Designing a minibinder for ribosomal protein uL29

How does a small protein grip a surface that is both oily and charged? On uL29, a protein of the bacterial large ribosomal subunit, hydrophobic side chains lie among arginines and lysines, and covering one kind can mean stripping water from the other.

The target sequence is: MAFTKKVKQVYQNMTIEELKKELDKLTKEYISMNIQKSVKAPDNPMKIRNTRRLIALIKTLIREKELGIRK

The 93-residue starting binder is: PSERERILLRIILSLARRMRAAGRRIRARSSREGAAIIADLLDFYLETSPITLRALFDLGKSDDELRRIADDELRAFTDDAEDILAEAAADDD

Computed backbone of the complex, before any changes:
């Protein structure tokens, strides 16, 4: 599932420090959900996948900002 | 380290090698931008999959269950990477 322009824009407007804080939060949430999914079938398996996609977006934005690349 | 712990470490190291190999194959078919995103995704999986496997080891999962979970982690990575590849191809228009 692709993110909307609005969602991407919110993260694109964040500073590197804000993005790193969000990444840390989402990573902890993902690890918890991933462990729990192996113990019990998840109520919303799409949430785990969507969280991974958001993490990938945020990691890419951080790298682009650190390297000075447009976007 | 116990025999169970040695087996856990082998599963983790094998998963890392398998993920890196899969990542190389998928990135070879990707645009420069797609390959960079997939490399970041790989880094995320290499960081988090050992944490998942260790936590489940501590909860008493068997070695066979841990191997199955590692296979699931590899499949999740390859599926995500293929989705990124497909999305990048669609955006080129």
């Amino acid at each position: 599932m692709a993110f909307t322009k609005k969602v991407k824009q919110v993260y694109q407007n964040m500073t590197i420090e804000e993005l790193k804080k969000e990444l840390d939060k989402l990573t902890k949430e993902y690890i918890s959900m991933n462990i729990q999914k192996s113990v019990k079938a998840p109520d919303n398996p799409m949430k785990i996948r969507n969280t991974r996609r958001l993490i990938a977006l945020i990691k890419t934005l951080i790298r682009e900002k650190e390297l000075g690349i447009r976007k | 380290p116990s025999e169970r712990e040695r087996i856990l470490l082998r599963i983790i190291l094998s998963l890392a090698r398998r993920m890196r190999a899969a990542g190389r194959r998928i990135r070879a078919r990707s645009s420069r931008e797609g390959a960079a995103i997939i490399a970041d995704l790989l880094d995320f999986y290499l960081e988090t999959s050992p944490i998942t496997l260790r936590a489940l080891f501590d909860l008493g999962k068997s070695d066979d269950e841990l191997r199955r979970i590692a296979d699931d982690e590899l499949r999740a990575f390859t599926d995500d990477a293929e989705d990124i590849l497909a999305e990048a191809a669609a955006d080129d228009d």

All structures and outcomes here are a model's predictions, plausible but never measured. Each candidate is built on the baseline, the best design so far. Substitutions are always in the binder: those at positions 33 to 59 lie on helix 2, and those at 69 to 87 on helix 3.

1. What happens with L41H and E87L, where L41 grazes target A56 and E87 forms a salt bridge with target R53? Predicted affinity falls. H41 rests against target A56, but L87 only brushes target M1. The lost bridge, a partly buried histidine or both may be responsible.

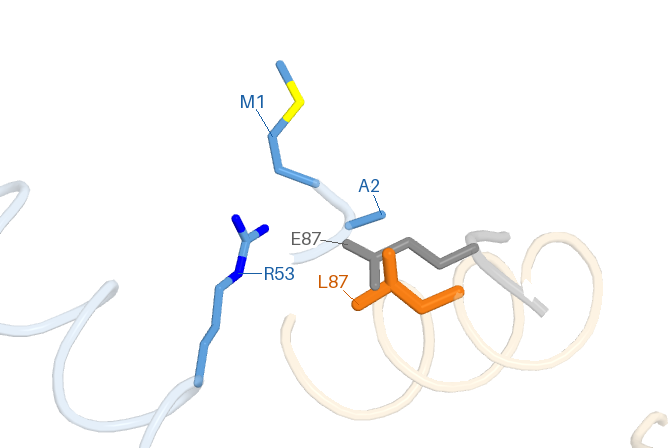
E87L near target M1, A2 and R53, with the old side chain gray, the new one orange and target residues blue. The close-ups each come from a single predicted structure, whose polar contacts are dashed; the discussion ignores those that don't recur across predictions.

2. E73 hydrogen-bonds to target N34, and D83 just reaches target R53. How do E73R and D83E fare? Computed binding goes down sharply. R73 keeps the bond and E83 bridges to target R49 and R53, but binder T52 loses its own bond to target N34. A positive charge near target K37 may also be unwelcome.

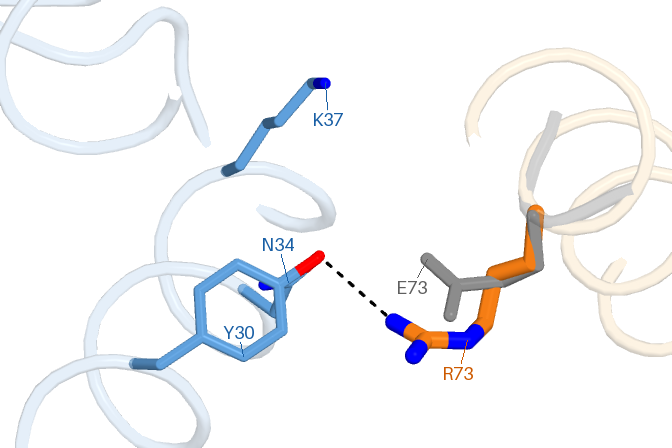
E73R with target Y30, N34 and K37.

3. What about F44V and L59R, when F44 nestles among target T27, Y30, I55 and K59, and L59 skims target I35 and V39? Predicted affinity hardly moves, and the baseline stays. V44 meets target I55, A56 and K59, while R59 grazes target I35. New packing elsewhere may offset the missing ring and two lost hydrogen bonds to target N34.

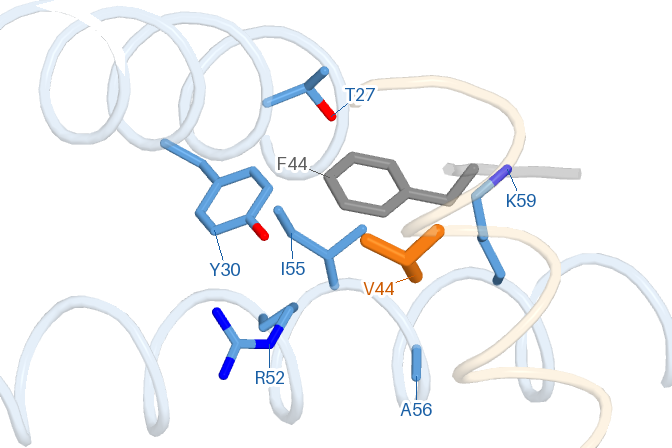
F44V among target T27, Y30, I55, A56 and K59.

4. Y45 hydrogen-bonds to target R52, D80 pairs with that arginine, and E73 bonds to target N34. What do Y45F, E73I and D80S do? The result is expected to be a much weaker binder. F45 still lies against the arginine, but all three polar links vanish, which probably explains the drop.

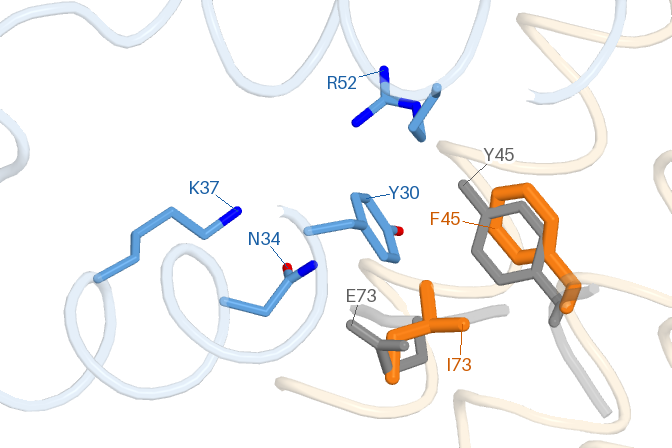
Y45F and E73I with target Y30, N34, K37 and R52.

5. How do D40Y, L41F and Y45D compare, given that D40 bridges to target R63, L41 grazes target A56 and Y45 bonds to target R52? Predicted affinity falls steeply. Both new rings find packing, and D45 pairs with target R52. Those gains may not cover the loss of the D40 bridge and of binder T52's bond to target N34.

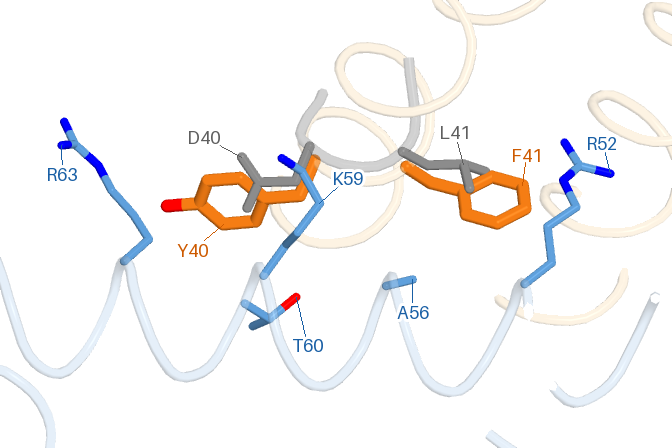
D40Y and L41F beside target R52, A56, T60 and R63.

6. L59 skims target I35 and V39, while E73 bonds to target N34. What follows from L59R with E73H? By the model, this candidate is less likely to bind. Both new side chains make only glancing contact, and target N34 loses its bonds from binder positions 52 and 73, a plausible cause.

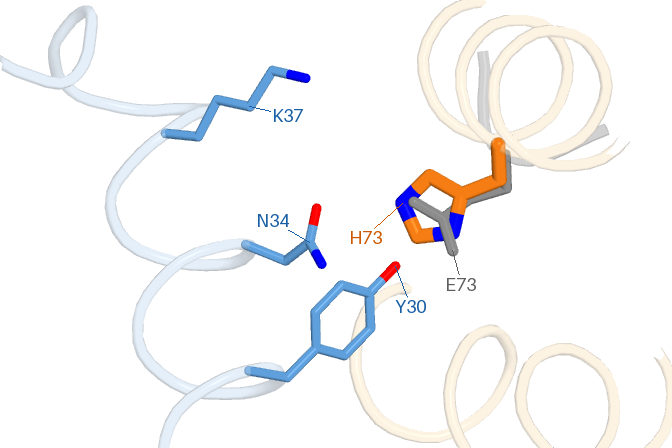
E73H beside target Y30, N34 and K37.

7. What if F44H, E73D and D80L replace the ring against target Y30 and I55, the bond to target N34 and the bridge to target R52? Computed binding drops a long way. The model cannot place this binder reliably, so there are no new contacts to explain why.

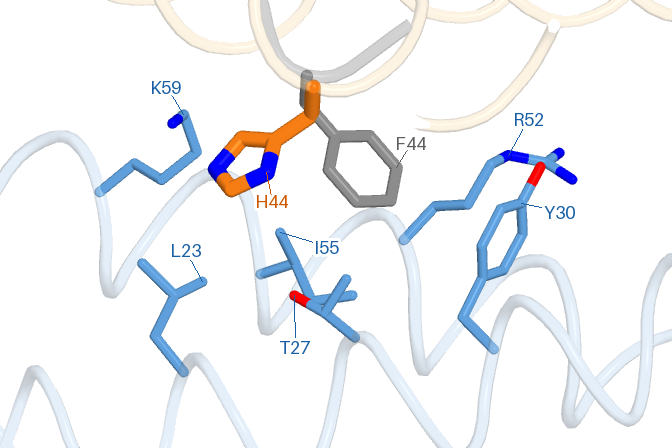
F44H, laid onto the baseline's pose, near target T27, Y30, I55 and K59.

8. E73 bonds to target N34, A76 brushes target R52, and D80 pairs with that arginine. Where do E73Y, A76V and D80L lead? The model makes binding far less likely. The binder's placement is again uncertain, though removing two acids that face a basic surface could be the trouble.

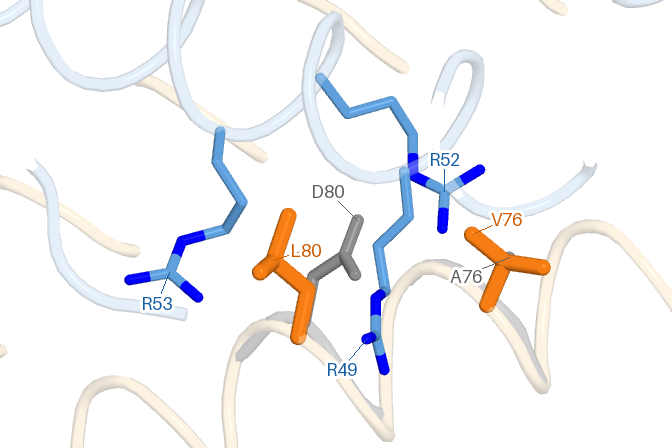
D80L and A76V, laid onto the baseline's pose, near target R49, R52 and R53.

9. What comes of E33R, I37R and Y45M, where E33 has no steady partner, I37 touches target T60 and Y45 bonds to target R52? Predicted affinity rises, and all three enter the baseline. R33 remains unpaired, R37 lies against target A56 and L57, and M45 rests on target R52, now joined by binder L41 and F44. Nonpolar packing along that arginine's carbon chain may help, but no substitution can be credited alone.

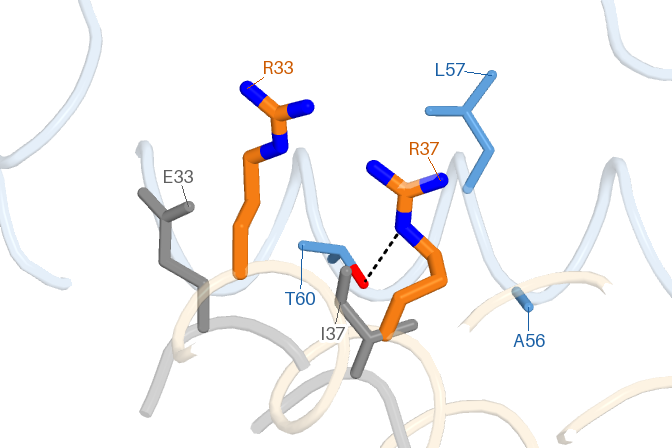
I37R and E33R with target A56, L57 and T60.

10. R37 now sits on target A56 and L57, and L59 grazes target V39. What do R37I and L59R bring? The design is predicted to bind more tightly and becomes the baseline. The restored I37 covers target A56 and T60, R59 settles against target V39, and binder D83 gains a bridge to target R53. Isoleucine may suit that small patch better. L59R brought no gain in its earlier combinations, so its share is unclear.

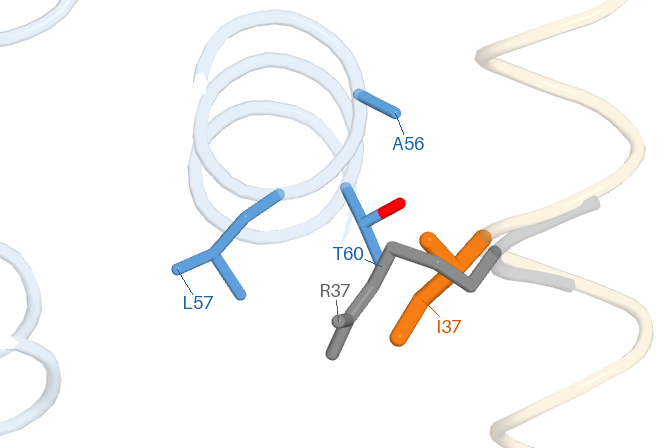
R37I with target A56, L57 and T60.

11. How about D43L, T52P and R59H, when D43 brushes target K59, T52 engages target N34 and I35, and R59 rests on target V39? Predicted affinity plunges. None of the new residues holds a steady contact, and binder A55 and E73 lose links too. Proline lacks the backbone NH that a helix relies on, so it may distort this stretch.

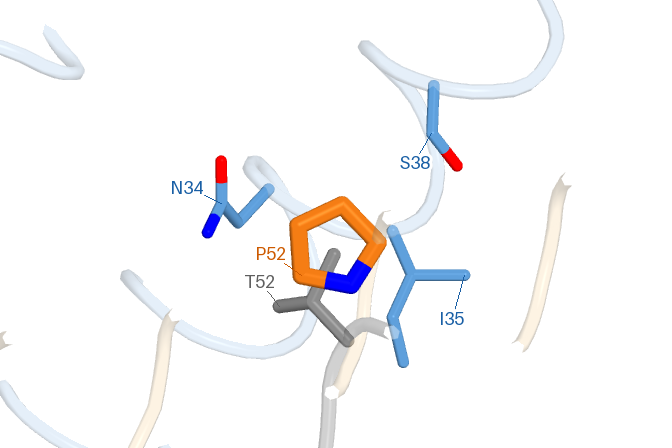
T52P near target N34, I35 and S38.

12. A36 skims target T60, T48 touches target I31, and I84 leans on target R53. What changes with A36Q, T48F and I84W? Computed binding is about level, so none is kept. The larger side chains reach further, with W84 adding target F3 and L57, but lost salt bridges to target K37 and R53 may cancel the benefit.

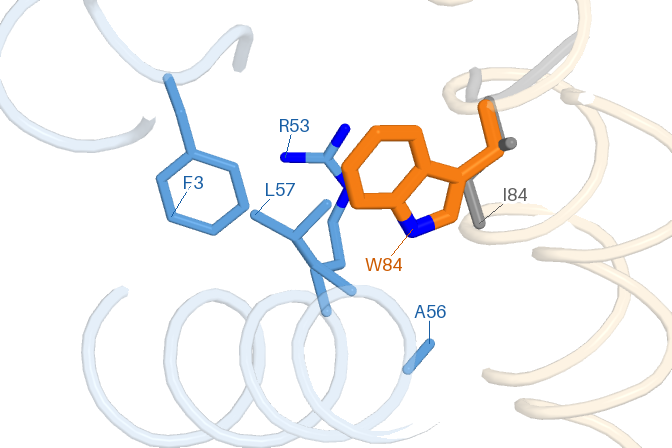
I84W among target F3, R53, A56 and L57.

13. What results from D40L, M45I and D83T, given that D40 bonds to target T60 and R63, M45 lies on target R52, and D83 pairs with target R53? A weaker binder is expected. L40 and I45 still pack, and T83 hydrogen-bonds to target R49, but this is probably poor compensation for two salt bridges and the bonds to target T60.

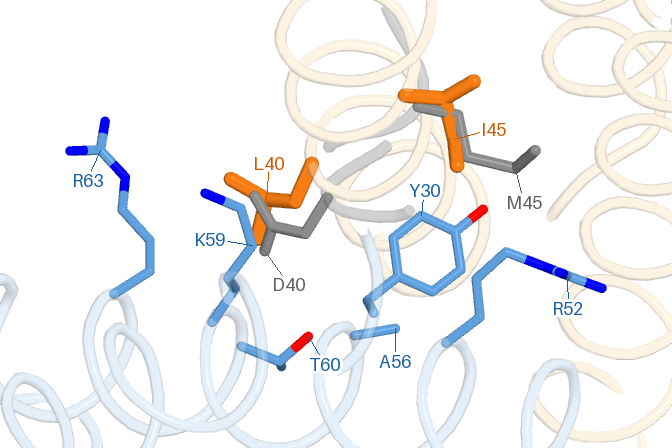
D40L and M45I with target R52, K59, T60 and R63.

14. D40 holds target T60 and R63, while A76 just reaches target R52. How do D40Y and A76Q perform? Computed binding goes down. Q76 adds hydrogen bonds to target K37 and R52, while Y40 keeps only packing and binder E73 loses its bridge to target K37. The lost polar links seem to outweigh the new ones.

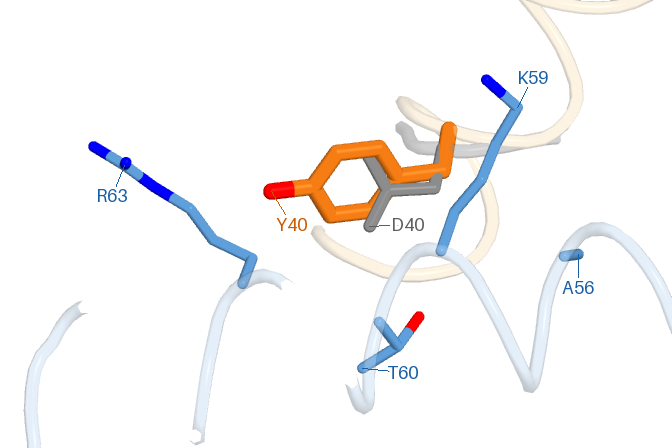
D40Y beside target A56, K59, T60 and R63.

15. What is the effect of A36T and R59M, where A36 grazes target T60 and R59 lies against target V39? Predicted affinity is essentially unchanged, and the baseline stands. Both new residues touch the target only lightly, suggesting some tolerance at these positions.

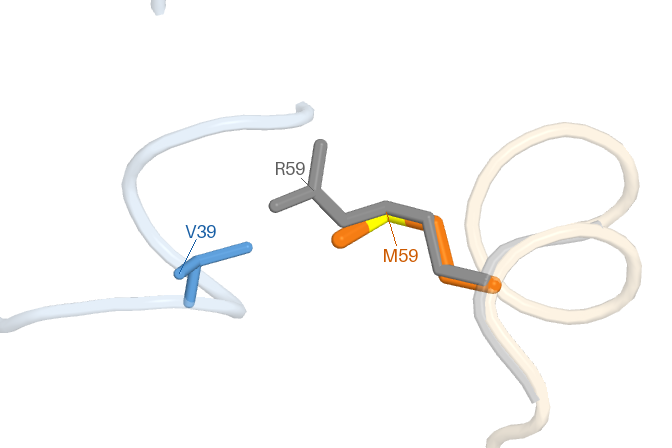
R59M next to target V39.

16. R33 now pairs with target E64, I37 covers target A56 and T60, and F44 fills the patch around target Y30 and I55. What about R33I, I37M and F44V? This candidate is predicted to bind more weakly. I33 and M37 find no steady partners, and V44 misses target T27 and Y30. Since candidate 3 tolerated F44V, the other substitutions or the changed surroundings may be responsible.

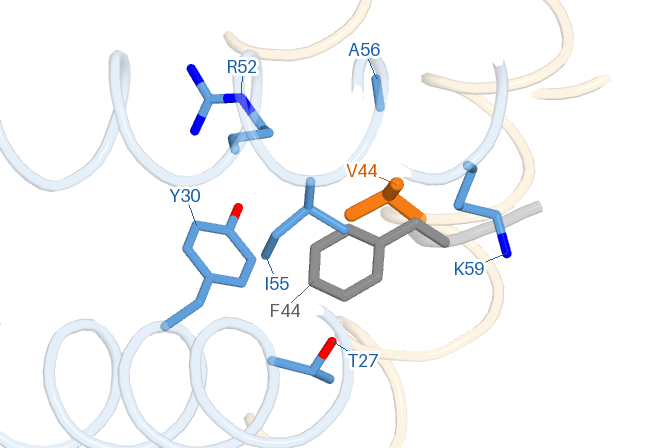
F44V with target T27, Y30, R52, I55 and K59.

17. How do I69L and D83E turn out, when I69 brushes target S38 and D83 bridges to target R53? Predicted affinity declines. L69 has no steady contact, yet E83 pairs with target R49 and R53 and bonds to the backbone of target M1, which binder E87 ceases to do. The contacts do not readily explain this result.

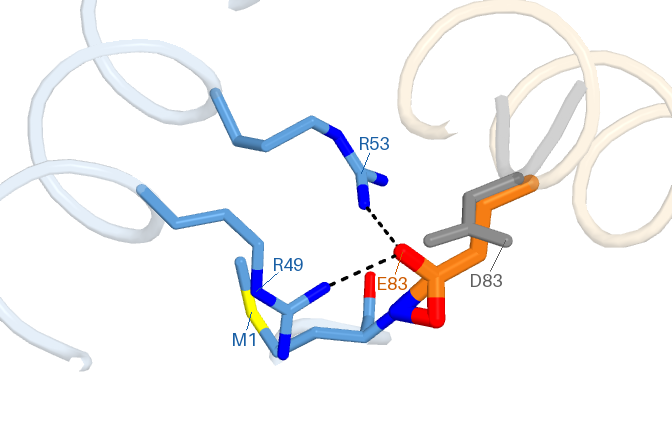
D83E with target M1, R49 and R53.

The best design overall is candidate 10, which differs from the start by E33R, Y45M and L59R. It is predicted to bind far more tightly than the starting binder, with a confidently modelled interface.

Its sequence is: PSERERILLRIILSLARRMRAAGRRIRARSSRRGAAIIADLLDFMLETSPITLRALFDRGKSDDELRRIADDELRAFTDDAEDILAEAAADDD

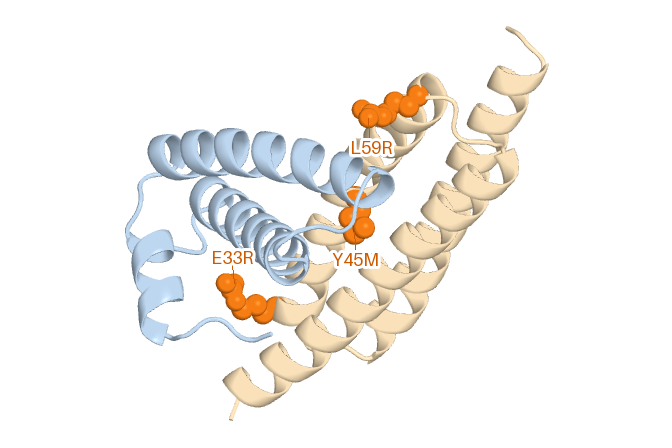
The final complex, with the target pale blue, the binder pale orange and side chains that differ from the start as orange spheres.

So what does uL29 want from a binder? The predictions favor a largely nonpolar face on helix 2. Binder I37 and L41 cover target A56, F44 sits by target Y30 and I55, M45 lies along target R52, and T48, I51 and A55 meet target I31 or I35. Arginines at binder positions 33 and 59 flank this face, although methionine appears acceptable at 59.

Around it, the predictions favor well-placed polar groups, mostly acids: binder D40 for target T60 and R63, binder T52 and E73 for target N34, and binder D80, D83 and E87 for target R52 or R53. Every candidate that replaced one of these had lower predicted affinity, though none was changed alone. The model's results argue against removing those acids, putting proline in helix 2, or assuming that extra contacts from a larger side chain will make a better design.